Interviewer: The target is a bacterial ferric uptake regulation protein: MHQEKEQLSHPEIEKRLIDAGVQPTAQRIAICRYILCEADHPTADEIKKWADRYFPKMSLATVYNTLKTLVDAGIIQEFKFPHSDSAVYDCNTDVHYHFLDEKTGQLHDVEPESVNLSVKLREEFKINGVQVLLRGTKK

The starting binder is an antibody Fv: VH: QITLKESGPTLVKPTQTLTLTCTFSGFSDDLNGISGSWIRQPPGKALEWLALIAQRGGKRNNPSLKSRLTVTKDTSKNQVVLTMTNMDPVDTATYYCARLFGFNYSDYWGQGTLVTVSS VL: DIQMTQSPSSLSTSVGDRVTITCRASQGISSVLAWYQQKPGKAPKLLIYEISKLQSGVASRFSGSGSGTDFTFTISSLQPEDVATYFCQQGYSNVWTFGQGTKLEIK

Here is the predicted structure of the unmutated complex.
């Protein structure tokens, strides 16, 4: 996932928030733009550390509230993995999976085509999502 | 305590390609590597923004210069590089590199390098 | 592109005086406005961002205000070291643009 990305402008982020029914405050725009354009699976603490240079009085509670709003709006996803007490946030809303390098703690994106998954459920169940976490070491 | 320094040619002939390198030194609390913007100032005229490259390599170029601009970076060397093709005497200016501050501003600037384009 | 128009283009005043410089954007730029100081032969220095937030290490005599398209930069009490050209900048659109500058001199 090392393709070069165009930097989204302020109005482009603003439009995404408005289209999702989110009031586009300066703090929400900045956090959203950081996650979408700059970060790689950041935690709330990492987002706050980045934001401190720009919004020095922003509390961690404000960061969590913003993240919840963005997750509820479907702009980002939240992942909680068993190896860590901290959730990570992911801008990639396309179907994809993760590989955890247990030696370094680093997450890597895994294409769905690399994983054969077969699900057999009764017709009464509606599947709204699937997550796959592979755990190991990267050679 | 972070400093930036532009390096490259000071005299370029029309139609030639300009390559400028911005070297960052004196680290602070940078999260994911270096980020940079390029701005120029023709003699006696306003500053003109050229391009930026963000910490993870996201780019934006001034569309008035279209495909003449390429911005890249080498994080291992703490460098941001601007390439500008088909130089013309109207491109004579002082060229600055600067660090991105958030997404919208530049907080630390190099001292600039004057590039003269003449035959 | 969003045009940034500064007023006045030059200003000569006395040490201790209050200085006001205005900047008008050709369309709304939200809060995405900065002010830079450029002394002769030097690179610009960021003073104020997000209309009114003072950059670290910048003296408190500098301030900014405004909204929408109309913005104001103020020096509450001019000091000799404030002789410079001052620029506003919008970072709202995908093309950053700068004001043409205001040259500030001391009588």

Where do they meet?

Designer: The heavy chain covers target Q7, R33, E38, W50 and Y54, while the light chain reaches target H10, P11, E14 and also Y54. Numbering is sequential along each chain, with no antibody scheme. All structures and binding outcomes here are computed predictions rather than measurements.

Interviewer: With the start as our reference, does heavy F103->W weaken or strengthen binding?

Designer: It greatly weakens predicted binding. The phenylalanine, in CDR-H3, nestles among target Q7, R33, Y34, E38 and W50. Tryptophan may be too bulky there, but this candidate has no reliable pose to examine. The reference stands.

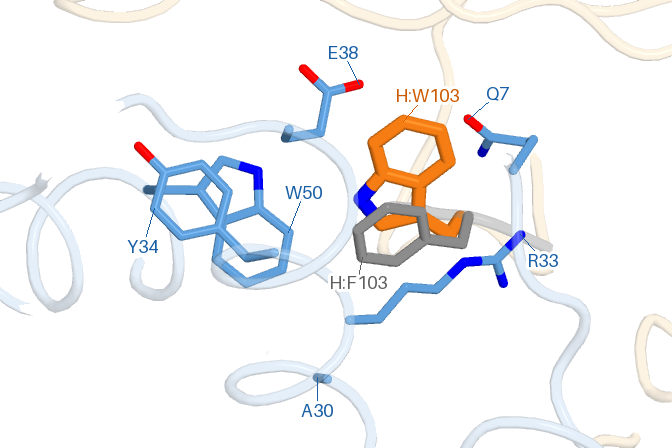
Heavy F103->W, with the old side chain gray, the new one orange, and target Q7, R33, Y34, E38 and W50 blue. Only one of the repeated predictions is pictured each time, with dashes for its possible hydrogen bonds; the text goes by what most predictions agree on, which may be fewer bonds.

Interviewer: Is light K53->L better, worse or the same?

Designer: Better, by prediction, and it becomes the reference. The CDR-L2 lysine only grazes target F55, whereas leucine packs against it. An uncharged, greasy side chain probably suits that aromatic ring.

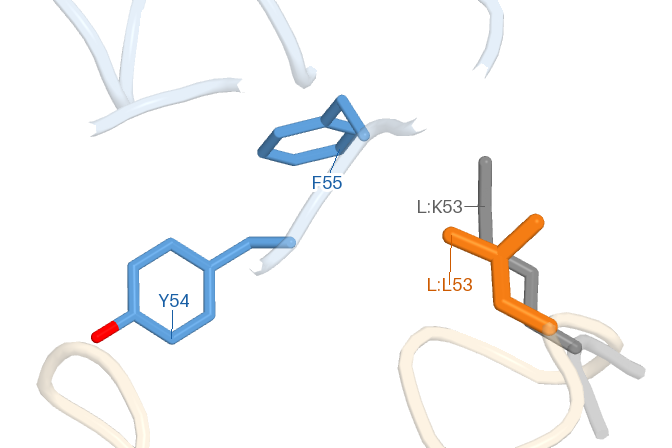
Light K53->L beside target Y54 and F55.

Interviewer: Does the heavy L31->D candidate bind more tightly than that reference?

Designer: No, modelled binding is essentially unchanged, so leucine stays. This CDR-H1 residue rests against target K49, while aspartate just brushes target R53 without forming a salt bridge. A backbone hydrogen bond from heavy Q55 to target E38 also goes, at no evident cost.

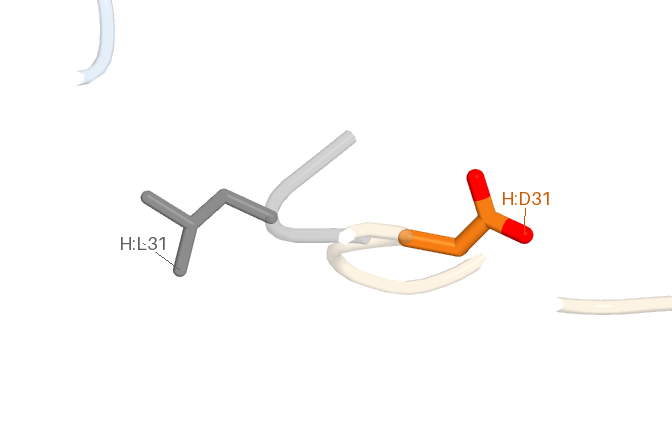
Heavy L31->D, with the old binder laid onto the new pose and no target residue close enough to draw.

Interviewer: Is binding diminished by heavy N32->G?

Designer: No, it is predicted to be undiminished. The CDR-H1 asparagine hydrogen-bonds to target R53, and glycine makes no lasting contact, so that bond seems to contribute little. The reference keeps asparagine.

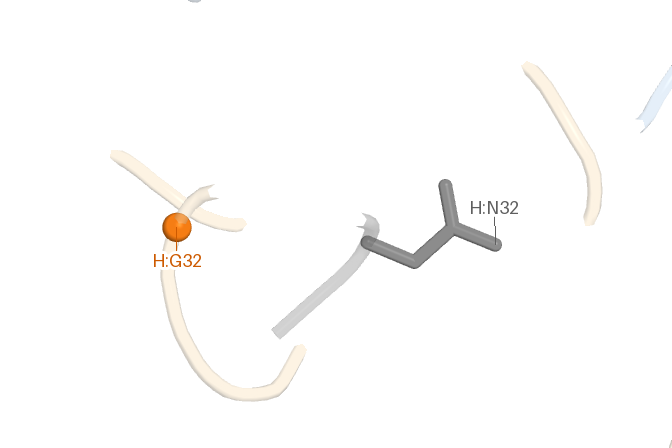
Heavy N32->G, with the old binder overlaid on the new pose and no target residue within drawing range.

Interviewer: Does light L53->I weaken or strengthen binding?

Designer: Neither; computed binding is steady, and leucine remains. Isoleucine branches nearer the backbone and only skims target Y54 and F55. Leucine's packing against F55 is lost, as is that of heavy L31 against target K49. Being nonpolar and uncharged may therefore matter more here than the exact fit.

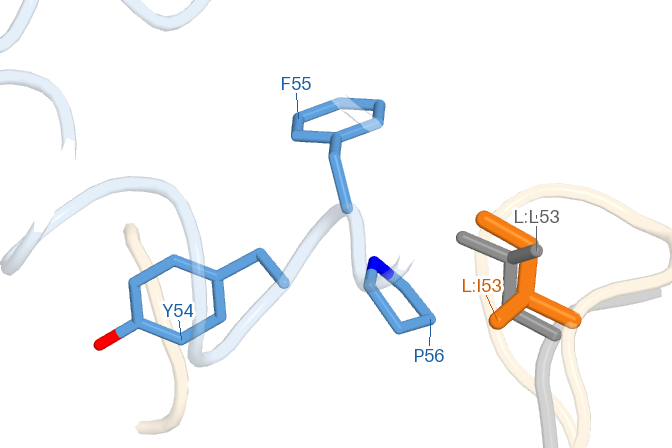
Light L53->I near target Y54, F55 and P56.

Interviewer: How does heavy G58->S compare: better, worse or the same?

Designer: About the same in the prediction, so it is not adopted. In CDR-H2, serine settles against target Q7, which glycine hardly reaches. Elsewhere, light L53 loses its packing with target F55.

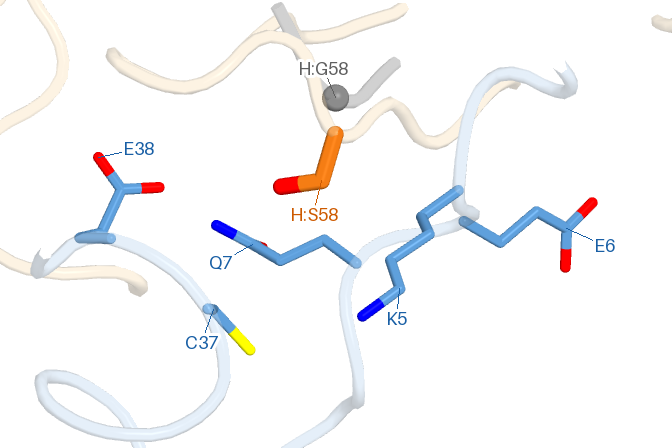
Heavy G58->S with target K5, E6, Q7, C37 and E38.

Interviewer: Does heavy A54->G give tighter binding?

Designer: No, expected binding is essentially unchanged, and alanine stays. With or without its methyl group, this CDR-H2 residue makes only glancing contact with target Q7 and E38. Light L53 again slips from target F55 without a clear penalty.

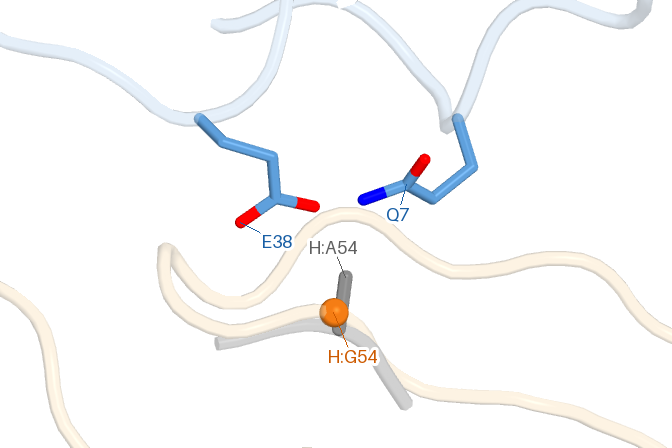
Heavy A54->G beside target Q7 and E38.

Interviewer: Is binding diminished in the heavy G102->Y candidate?

Designer: No, predicted binding is enhanced, and this is the new reference. The CDR-H3 glycine scarcely meets target Y54, but tyrosine lies against target A30, W50, Y54 and F55. Its ring probably fills a largely aromatic patch that glycine leaves uncovered. Light S30 also gains a hydrogen bond to target E14, while heavy Q55 loses its backbone bond to target E38.

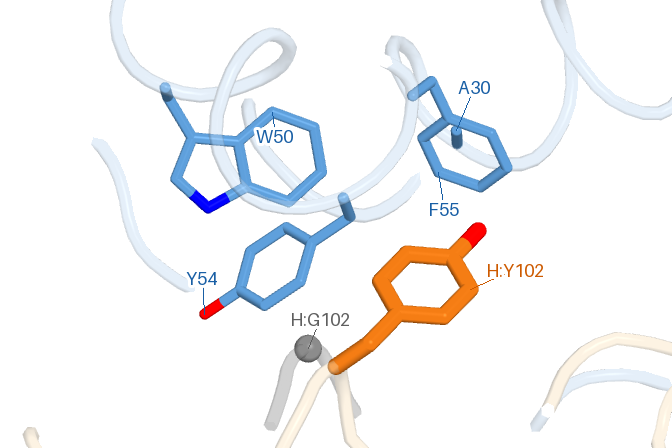
Heavy G102->Y among target A30, W50, Y54 and F55.

Interviewer: Does heavy R60->N weaken or strengthen binding?

Designer: It strengthens modelled binding and is carried forward. The CDR-H2 arginine holds a positive charge close to target R33, also positive. Asparagine has no stable target contact, so relief of repulsion is the likely benefit. The light chain may help too: its S30 gains a hydrogen bond to target H10, and its N94 now bonds to the backbone of target Q7 and leans on target S9.

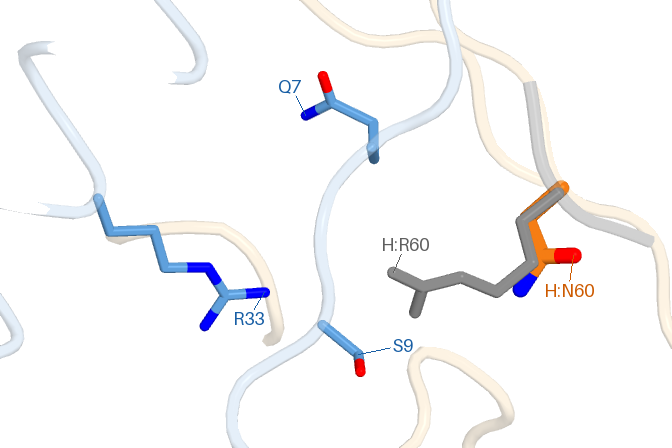
Heavy R60->N with target Q7, S9 and R33.

Interviewer: Is heavy F101->N better than the reference, worse or the same?

Designer: Far worse, as predicted, so phenylalanine stays. Both side chains at this CDR-H3 position sit against target Y54, but a small polar amide is presumably a poor substitute for an aromatic ring. Light N94 also loses a hydrogen bond to target R33. Heavy R56 gains packing with target A39, and heavy K59 and N60 gain bonds to the backbone of target Q7, so the contacts alone don't explain so large a drop.

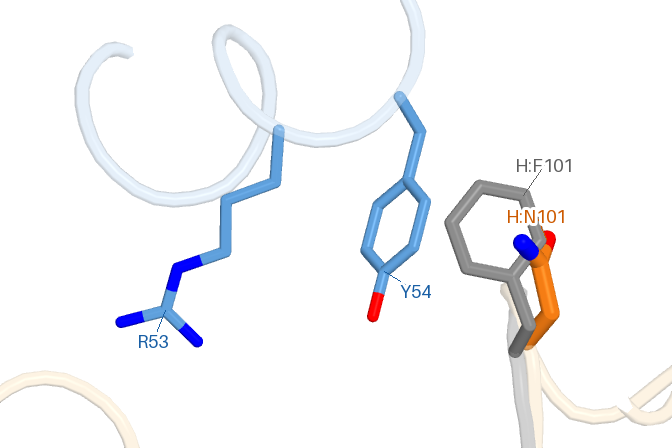
Heavy F101->N beside target R53 and Y54.

Interviewer: On the present reference, does heavy F103->W bind more tightly?

Designer: No, computed binding is weaker, and the mutation is dropped. Tryptophan keeps phenylalanine's contacts with target R33, E38 and W50, adding packing with target Y34 and a hydrogen bond to E38. However, light N94 loses its hold on target Q7, S9 and R33. The larger ring may gain its contacts by unsettling the neighbouring interface.

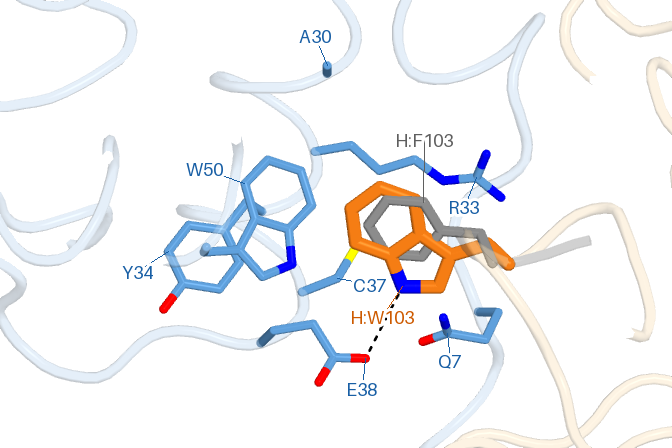
Heavy F103->W among target Q7, R33, Y34, E38 and W50.

Interviewer: Does light Y49->F diminish binding?

Designer: No, it is expected to be undiminished. Removing this framework residue's hydroxyl removes a hydrogen bond to the backbone of target Y54, but the ring still packs against that residue. The hydroxyl appears dispensable, though the reference keeps tyrosine.

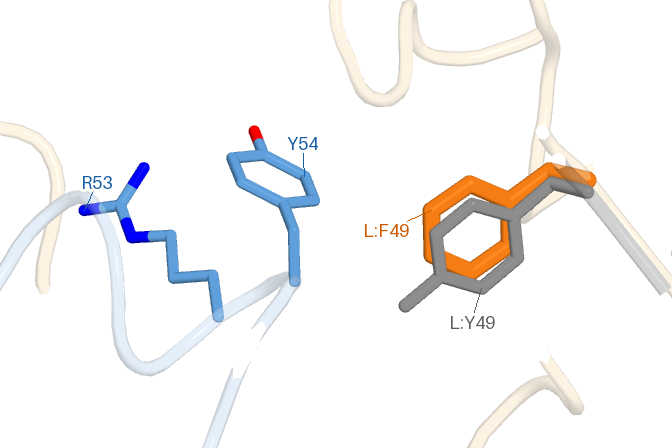
Light Y49->F next to target R53 and Y54.

Interviewer: Does light S93->L strengthen binding or weaken it?

Designer: Neither; the prediction holds steady, and serine stays. In CDR-L3, serine lightly touches target S9 and P11. Leucine packs against P11, but neighbouring light Y92 loses its hydrogen bond to target E14, so the effects may cancel.

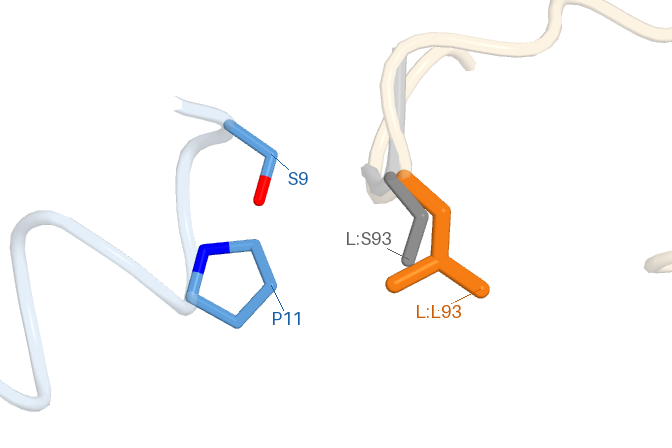
Light S93->L beside target S9 and P11.

Interviewer: And is light S93->Q better, worse or the same?

Designer: The same, as modelled, so the reference stands. Like serine, glutamine only grazes target S9 and P11. A salt bridge appears between heavy D29 and target R53, without a clear benefit.

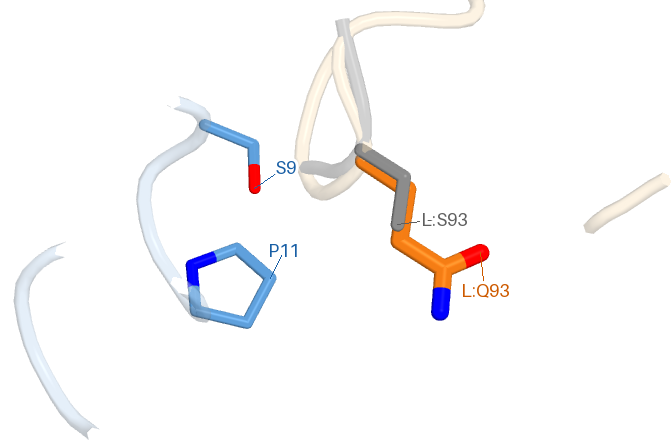
Light S93->Q beside target S9 and P11.

Interviewer: Does heavy G58->S tighten binding in the current background?

Designer: No, predicted binding is again essentially unchanged, and glycine remains. Glycine brushes target K5 and Q7, while serine now rests on target E6. Its change of partner between backgrounds suggests a loose contact with this stretch of the target.

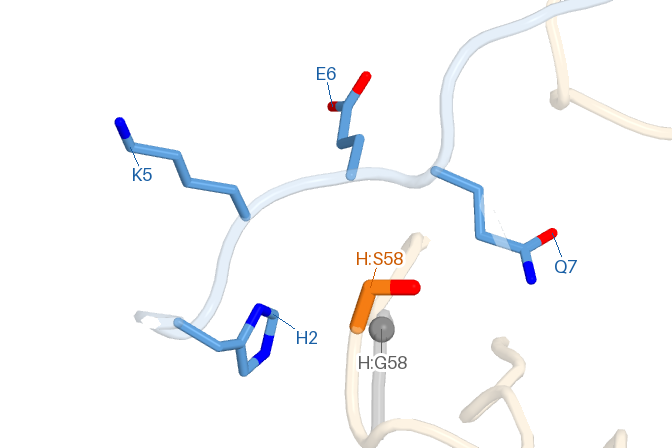
Heavy G58->S with target H2, K5, E6 and Q7.

Interviewer: Is binding diminished by heavy Y102->G?

Designer: Yes, computed binding is diminished, so tyrosine stays. Glycine makes a backbone hydrogen bond to target Y54 but gives up the ring's packing across target A30, W50, Y54 and F55. Light S30 loses its bonds to target H10 and E14, and light N94 its bond to target R33. Heavy Q55 regains its bond to target E38 and heavy F103 its packing with target Y34, apparently too little to compensate.

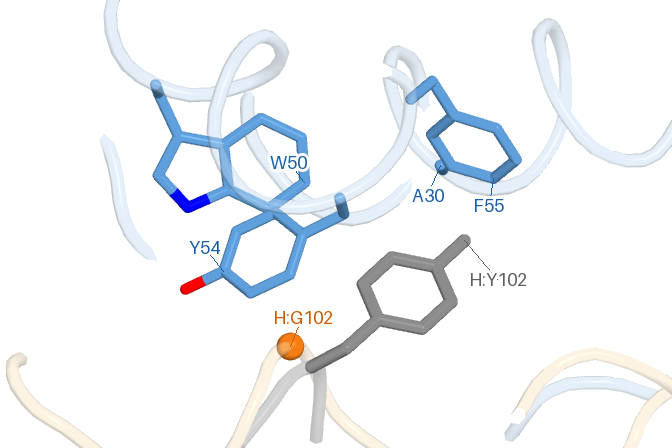
Heavy Y102->G among target A30, W50, Y54 and F55.

Interviewer: Which candidate is best overall?

Designer: The one carrying light K53->L, heavy G102->Y and heavy R60->N. It is predicted to bind far better than the start, with a confidently modelled interface. Its sequence is: VH: QITLKESGPTLVKPTQTLTLTCTFSGFSDDLNGISGSWIRQPPGKALEWLALIAQRGGKNNNPSLKSRLTVTKDTSKNQVVLTMTNMDPVDTATYYCARLFYFNYSDYWGQGTLVTVSS VL: DIQMTQSPSSLSTSVGDRVTITCRASQGISSVLAWYQQKPGKAPKLLIYEISLLQSGVASRFSGSGSGTDFTFTISSLQPEDVATYFCQQGYSNVWTFGQGTKLEIK

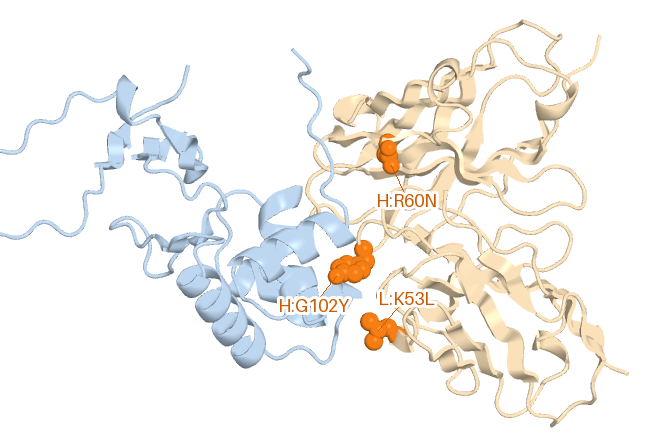
The final complex, with the target pale blue, the binder pale orange and side chains that differ from the start as orange spheres.

Interviewer: What does this target want from a binder?

Designer: The predictions favor an aromatic CDR-H3 at the centre: heavy F101 against target Y54, heavy Y102 across target A30, W50, Y54 and F55, and heavy F103 against target R33, E38 and W50. They also favor an aliphatic side chain at light 53, beside target F55, and a neutral one such as asparagine at heavy 60.

Around that centre, light 49 takes either tyrosine or phenylalanine against target Y54. Light S30 and Y92 meet target H10 and E14, and light N94 and heavy N104 hydrogen-bond to target R33, though no mutation tests those four directly. The substitutions at heavy 31, 32, 54 and 58 and light 93 make little difference.

The predictions argue against losing the ring at heavy 101 or 102, enlarging heavy 103 to tryptophan, or placing a positive charge at light 53 or heavy 60.